Shaping a nanobody against a ribosome hibernation-promoting factor

The target is a betaproteobacterial ribosome hibernation-promoting factor of the HPF/YfiA family, or possibly one domain of it. The site spans several strands, neighbouring loops and parts of helices.

Target sequence: MMQLDIQTNGFSITEGIRHYTTQRMQFALDRNDGQIIHARVSLADINGPRGGIDKRCQINLALVGQNNIVIEDTEADLYVAIDRASGRCERTLVRRLERLRQHSHDSATIKLADEE

Starting nanobody: EVQLVESGGGLVQAGGSLRLSCAASGSISAIDGMGWYRQAPGKQRVVVASIYFYGRIKYSNSVKGRFTISRDNAKNTVYLQMNSLKPEDTAVYYCWLLLPSDDKYWGQGTQVTVSS

In silico complex, binder last:
Amino acid sequence: MMQLDIQTNGFSITEGIRHYTTQRMQFALDRNDGQIIHARVSLADINGPRGGIDKRCQINLALVGQNNIVIEDTEADLYVAIDRASGRCERTLVRRLERLRQHSHDSATIKLADEE
Amino acid sequence: EVQLVESGGGLVQAGGSLRLSCAASGSISAIDGMGWYRQAPGKQRVVVASIYFYGRIKYSNSVKGRFTISRDNAKNTVYLQMNSLKPEDTAVYYCWLLLPSDDKYWGQGTQVTVSS
């Protein structure tokens, strides 16, 4: 299980929000937690009590040996923002890891040929 | 800037032990965590052990019970005691450091080779 920090800006975090965010992040990332040093989720209510598309979820993943993944999603509903950001985060992580496997395999072959 | 220097790698027979050290230097005001990851030829980078400030120690399942991570807070140094080494532990081991900003650093790596 990865190290996860959840922060809020513009409202107080509830136990419901904390639990939901934790479950969604675990569901999204637990299969690849060996690649993750730390995950930070920042939740914000941009416009306060007014309605609209104003709930932001930002996810910052610190990965081993590579640049962080940063995902941001803004929605009218905070839970929707969490769902969509965590889903995008998972897909981005999987895609990056698949590219690294291909490049590591291909690059190792090319490197060996070029080392003459 | 932050610099990490690993030491303690080498060649060892299966069943043997090694102790890795990693010293952090440079402009460091606070540290959120330190740890180790490794990469074997043709394999993905994977977290081996993590130690987070005032908190959690985490091990990958493949090393749990055999490896012990520790930290000297005064020296910004992390150690990895590796016991009961197996050929599958052969890899380059990298120290990493996580800052409160989610910025991270890693060293040049130190080779650990475990012969049968």

Numbering runs sequentially along each chain, without an antibody scheme. All structures and binding effects here are calculated, and only experiments could confirm them. Each trial alters the working design, the best binder so far, and every replacement is in the binder.

Trial 1. How would binding shift with Lys58Ala? In CDR2, Lys58 forms a salt bridge with target Asp33 and a hydrogen bond to the backbone of target Met1.

Result: It is predicted to weaken, so lysine stays. Alanine makes no lasting contact, probably because it lacks the reach and polar tip that both interactions need.

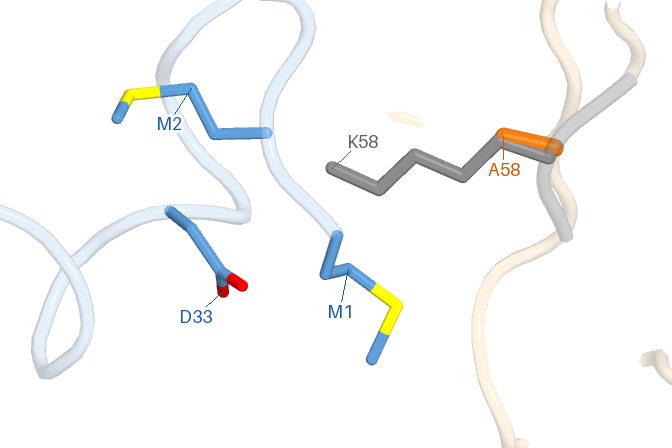
Lys58Ala near target Met1, Met2 and Asp33, with the old side chain gray, the new one orange and target residues blue. These views use one predicted model apiece and draw its polar contacts as dashes; the discussion ignores those that don't recur across predictions.

Trial 2. What happens to binding in the Lys104Asp variant? This CDR3 lysine lies against target Ile37, Ala62 and Leu63, and hydrogen-bonds to Asn68 and the Gln66 backbone.

Result: It likely drops sharply, and the replacement is discarded. No reliable binding arrangement emerges. A short, negatively charged side chain may be costly beside these nonpolar residues.

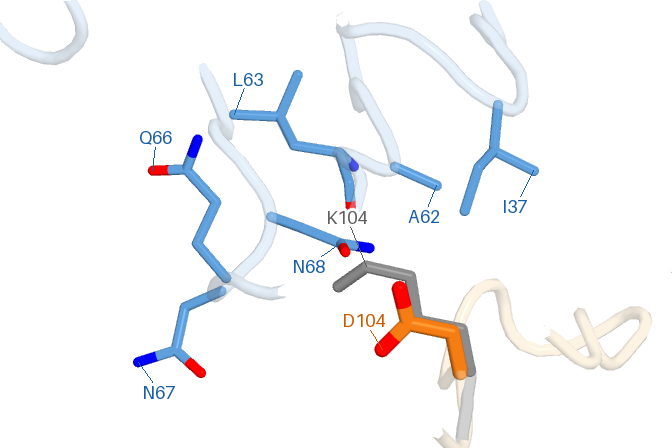
Lys104Asp overlaid on the earlier pose, near target Ile37, Ala62, Leu63, Gln66 and Asn68.

Trial 3. How does binding fare with Tyr52Leu? In CDR2, Tyr52 rests against target Gln3 and hydrogen-bonds to the Ile37 backbone.

Result: Predicted binding is much weaker, so tyrosine remains. Leucine still meets Gln3 but has no hydroxyl for the hydrogen bond, a plausible cause. Binder Leu98 also loses contact with target Ile37.

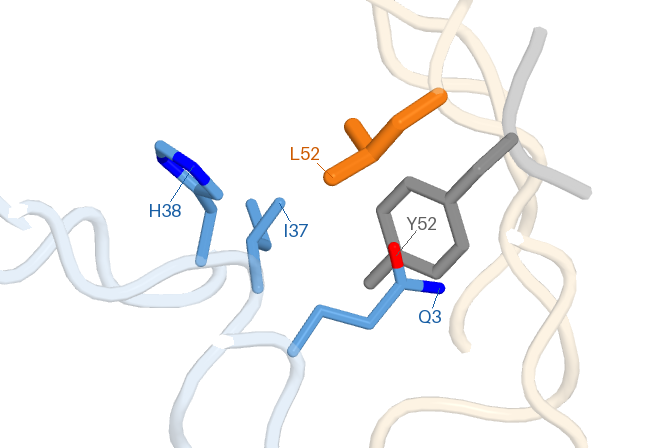
Tyr52Leu beside target Gln3, Ile37 and His38.

Trial 4. How would binding respond to Trp96Met? Trp96, in CDR3, presses against target Ile37.

Result: It would probably weaken greatly, and tryptophan is kept. The variant has no trustworthy pose. Flexible methionine may be unable to replace the broad, rigid ring as a support for this nonpolar contact.

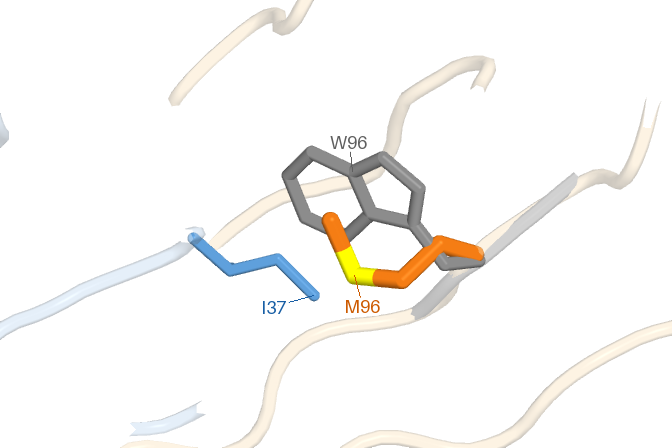
Trp96Met superimposed on the earlier pose, beside target Ile37.

Trial 5. What happens when Tyr54Val and Lys104Pro come together? Tyr54 in CDR2 has no persistent target contact, while Lys104 lies against target Ile37, Ala62 and Leu63 and hydrogen-bonds to Gln66 and Asn68.

Result: Binding likely goes up, and both replacements enter the working design. Val54 only grazes target Gln3. Pro104 keeps contact with Ile37 and Ala62 without the hydrogen bonds. Its uncharged ring may suit that patch and stiffen the loop, but neither replacement can be credited alone.

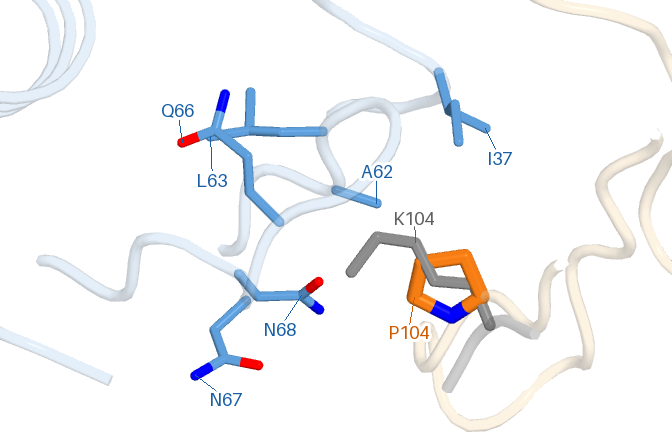
Lys104Pro near target Ile37, Ala62, Leu63, Gln66 and Asn68.

Trial 6. Does binding change with Tyr52Val and Val54Leu? Tyr52 meets target Gln3 and bonds to the Ile37 backbone, while Val54 brushes Gln3.

Result: Yes, it is predicted to weaken greatly, and neither is kept. Val52 retains only the Gln3 contact, and Leu54 has no stable partner. The binder shifts, losing hydrogen bonds from its Arg56 to target Met1 and Met2 and from its Gln44 to target Leu97. The missing tyrosine is a reasonable suspect, given trial 3.

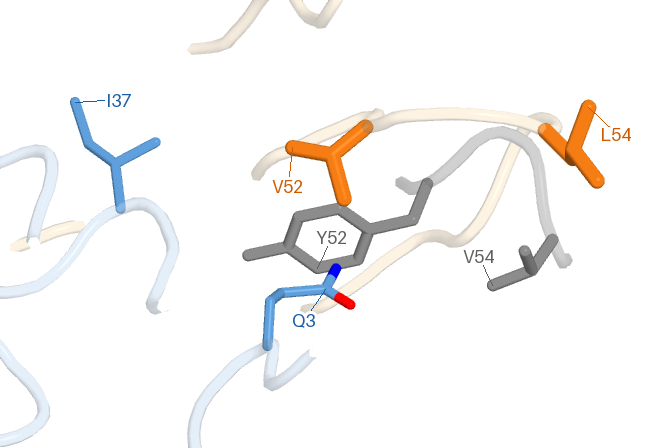
Tyr52Val and Val54Leu with target Gln3 and Ile37.

Trial 7. How would binding shift if the binder took on Asp102Phe? This CDR3 aspartate lies against target Arg40 in a salt bridge, hydrogen-bonds to His38, and bonds through its backbone to Asn68.

Result: It would probably strengthen, and Phe102 joins the working design. The ring spreads over target His38, Ala39, Arg40, Asn60 and Ala62, and the backbone bond persists, though binder Pro104 leaves Ala62. Covering this strand surface seems worth more than a salt bridge, whose partners must compete with water.

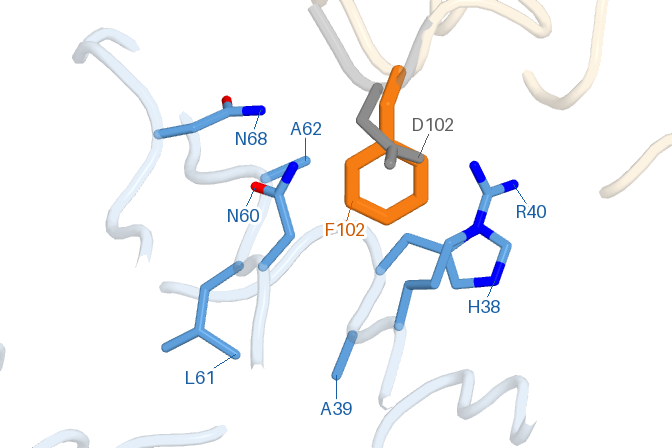
Asp102Phe among target His38, Ala39, Arg40, Asn60, Ala62 and Asn68.

Trial 8. What happens to binding in the Pro100Met variant? Pro100, in CDR3, now makes only glancing contact with target Arg40.

Result: It likely rises, and Met100 is carried forward. Its backbone hydrogen-bonds to Arg40. Binder Asp32 gains a hydrogen bond to target His38, while binder Val47 and Leu98 gain contact with target Val64 and Ala62, respectively. Removing proline's constraint may let the loop settle better.

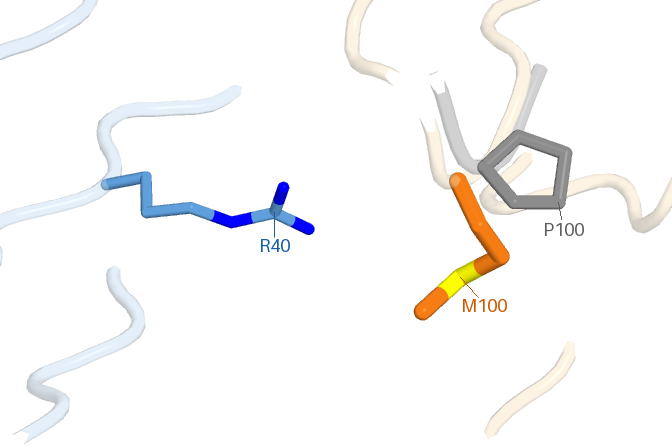
Pro100Met beside target Arg40.

Trial 9. How does binding fare with Leu98Phe? In CDR3, Leu98 nestles against target Ile37, His38 and Ala62.

Result: It is predicted to fall steeply, so leucine stays. Phenylalanine touches the same residues, so local contacts do not explain the drop. Binder Gln44 and Arg56 lose hydrogen bonds to target Leu97 and Met2, respectively, hinting that the larger ring disturbs the overall fit.

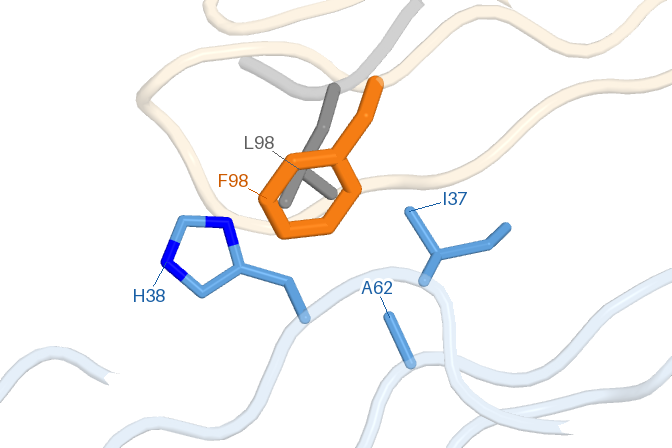
Leu98Phe against target Ile37, His38 and Ala62.

Trial 10. How would binding respond to Leu98Met, at the same spot against target Ile37, His38 and Ala62?

Result: It would likely weaken, and leucine again remains. Methionine only skims Ile37 and Ala62, while binder Trp106 trades target Gln66 for Ile37 and Val64. An unbranched chain apparently fills this space less well.

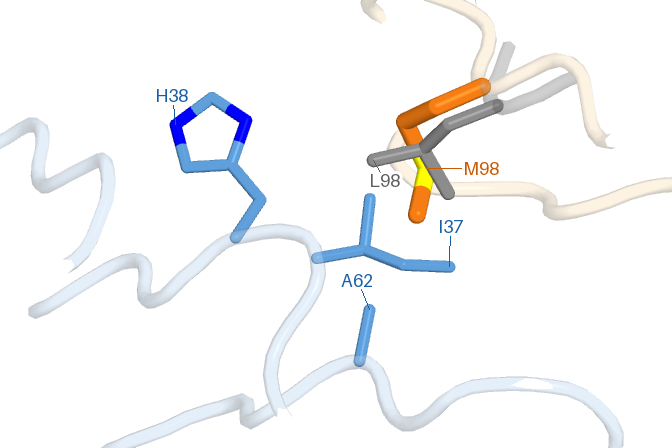
Leu98Met with target Ile37, His38 and Ala62.

Trial 11. What happens with Asp32Leu and Arg56Lys together? Asp32 in CDR1 hydrogen-bonds to target His38 but sits near the like-charged Asp5. Arg56 in CDR2 hydrogen-bonds to target Gln3 and the backbones of Met1 and Met2.

Result: Binding likely goes down, and the pair is dropped. Leu32 rests on His38, Lys56 scarcely reaches Gln3, and binder Lys58 loses its salt bridge to target Asp33. The lost polar contacts may outweigh any relief of repulsion, though the replacements cannot be judged separately.

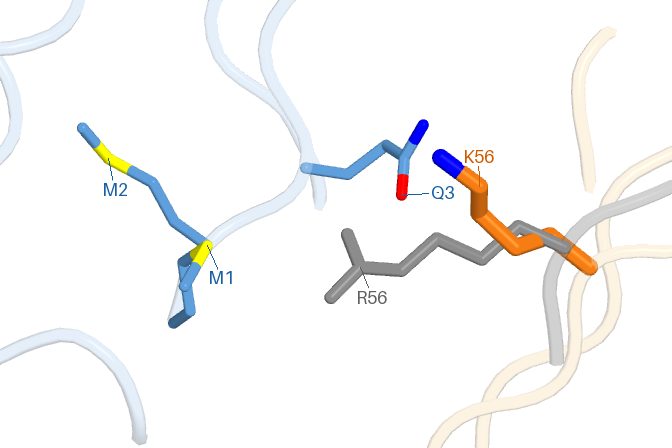
Arg56Lys near target Met1, Met2 and Gln3.

Trial 12. Does binding change with Tyr52Ser, which alters the residue touching target Gln3 and the Ile37 backbone?

Result: Yes, modelled binding is far weaker, and tyrosine stays. Serine hardly touches Gln3, and binder Arg56 loses its bonds to target Met1 and Met2. A hydroxyl on so short a side chain presumably cannot reach Ile37.

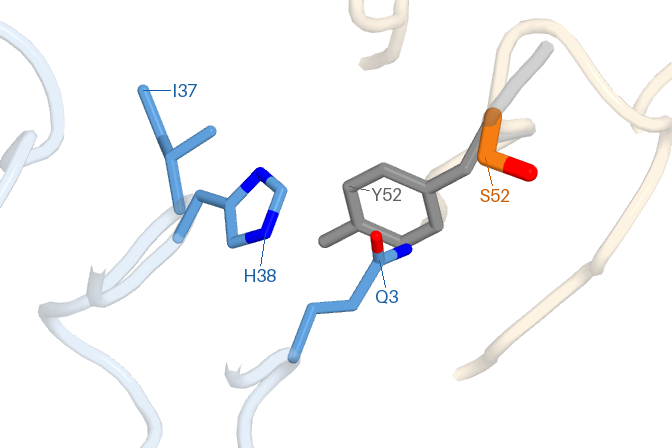
Tyr52Ser near target Gln3, Ile37 and His38.

Trial 13. How would binding shift with Tyr52Thr and Lys58Thr? Tyr52 engages target Gln3 and Ile37, and Lys58 pairs with target Asp33.

Result: It would probably weaken, so neither is adopted. Both threonines graze Gln3, and Thr58 also brushes Met1. They seem too short to restore the Ile37 hydrogen bond or reach Asp33, and either loss could contribute.

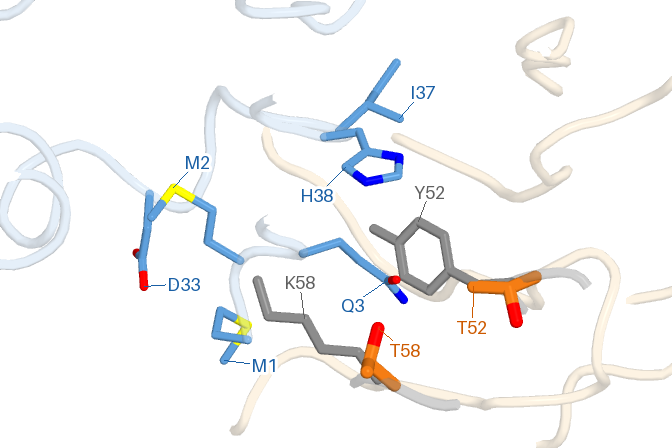
Tyr52Thr and Lys58Thr near target Met1, Gln3, Asp33 and Ile37.

Trial 14. What happens when Tyr52Leu accompanies Phe102Ile? Tyr52 contacts target Gln3 and Ile37, while Phe102 covers target His38, Arg40, Asn60 and Ala62 and bonds through its backbone to Asn68.

Result: Binding likely falls a long way, and both are discarded. Leu52 touches Gln3 and His38 without bonding to Ile37, and Ile102 keeps only the backbone bond. Losing the ring's coverage plausibly hurts, but Tyr52Leu alone already carried a large predicted cost.

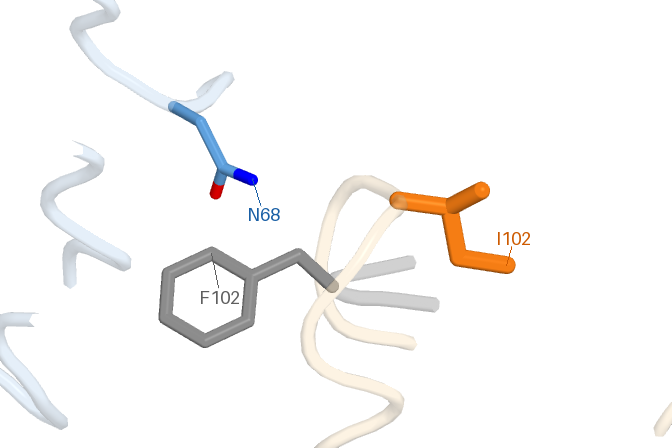
Phe102Ile beside target Asn68, with the previous binder overlaid on the new pose.

Trial 15. How does binding fare with Asp32Asn and Tyr52Trp? Asp32 bonds to target His38 near Asp5, and Tyr52 meets target Gln3 and bonds to Ile37.

Result: It is predicted to weaken, leaving the working design unchanged. Asn32 only brushes His38 and Arg40. Trp52 lies against Gln3, Ile37 and His38 without the hydrogen bond, and binder Arg56 loses its bonds to target Met1 and Met2. Aromatic bulk may be no substitute for tyrosine's geometry, though Asn32 could share the cost.

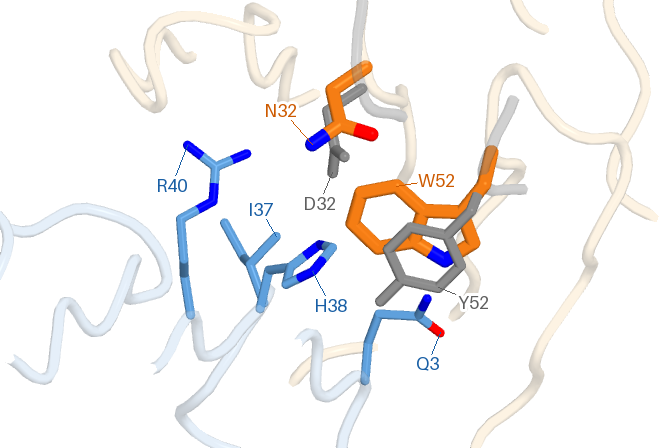
Asp32Asn and Tyr52Trp with target Gln3, Ile37, His38 and Arg40.

Trial 16. How would binding respond to Lys58Arg, replacing the salt-bridge partner of target Asp33?

Result: It would probably stay about the same, so lysine is retained. Arginine hydrogen-bonds to the backbones of target Met1, Asp33 and Ile36, which may compensate for the lost salt bridge.

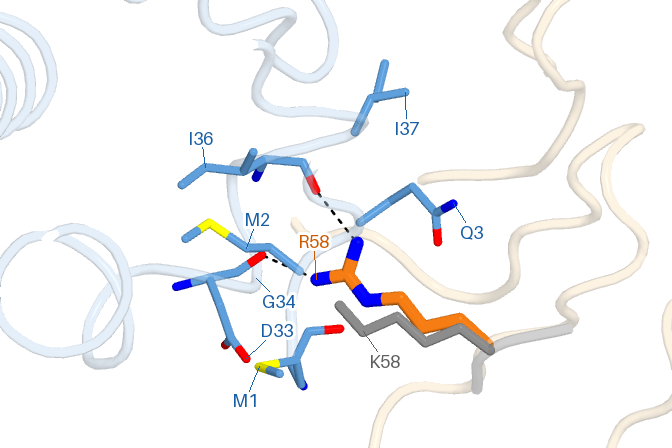
Lys58Arg among target Met1, Asp33 and Ile36.

Trial 17. What happens to binding in the Leu98Tyr variant? The leucine sits against target Ile37, His38 and Ala62.

Result: It likely declines sharply, and leucine is kept. Tyrosine touches Ile37 and Ala62 and adds hydrogen bonds to target Asn68 and the Leu63 backbone. However, it leaves His38, and binder Gln44 and Val46 lose their target contacts. As with phenylalanine, the ring may fit poorly, and new hydrogen bonds do not appear to make up for that.

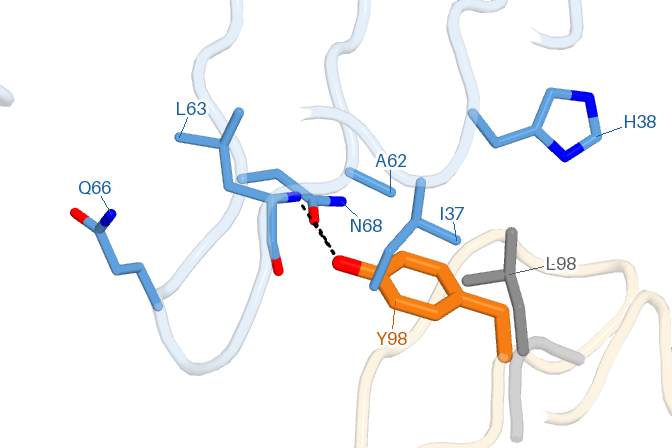
Leu98Tyr near target Ile37, His38, Ala62, Leu63 and Asn68.

Trial 18. Does binding change with Val54Gln, where valine only brushes target Gln3?

Result: Predicted binding is about the same, and valine remains. Glutamine just reaches target Asp5, suggesting that this position lies at the interface's rim.

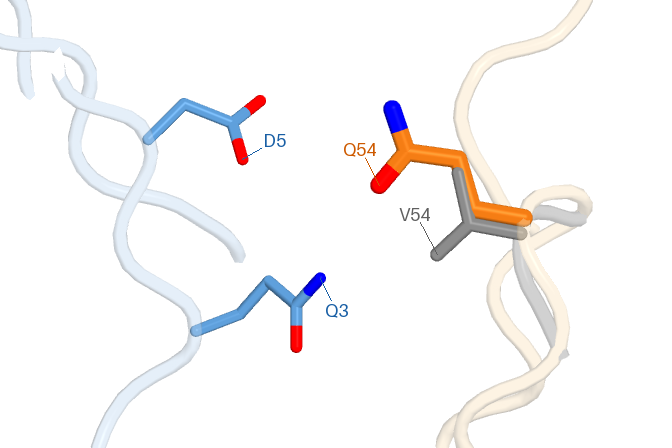
Val54Gln near target Gln3 and Asp5.

The best design overall is the one from trial 8, carrying Tyr54Val, Pro100Met, Asp102Phe and Lys104Pro. It is predicted to bind far better than the starting nanobody, with a confidently modelled interface.

Final sequence: EVQLVESGGGLVQAGGSLRLSCAASGSISAIDGMGWYRQAPGKQRVVVASIYFVGRIKYSNSVKGRFTISRDNAKNTVYLQMNSLKPEDTAVYYCWLLLMSFDPYWGQGTQVTVSS

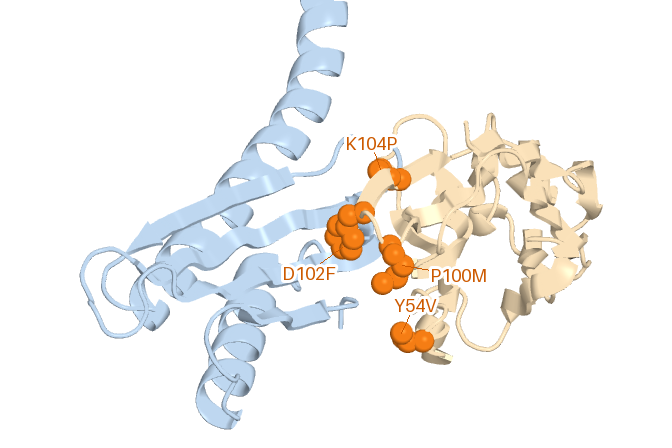
The final complex, with the target pale blue, the binder pale orange and side chains that differ from the start as orange spheres.

What does this target want? The predictions favor closely fitted nonpolar side chains from CDR3: Trp96 on target Ile37, branched Leu98 against target Ile37, His38 and Ala62, and aromatic Phe102 across target His38, Arg40, Asn60 and Ala62. They prefer methionine to proline at binder position 100, where the contact is through the backbone.

In CDR2, they favor Tyr52 reaching the target's Ile37 backbone, and a long, positive side chain at 58 near target Asp33. Binder Arg56 and Asp32 also look worth keeping, though they are tested only in combinations, while position 54 accepts valine or glutamine. Framework residues Tyr37, Arg45, Val47 and Trp106, never varied here, supply further contact around target Gly34 and Val64 to Gln66.

The predictions argue against shortening binder residues 52 or 58, putting methionine at 96 or 98, fitting an aromatic ring at 98, or placing aspartate at 104.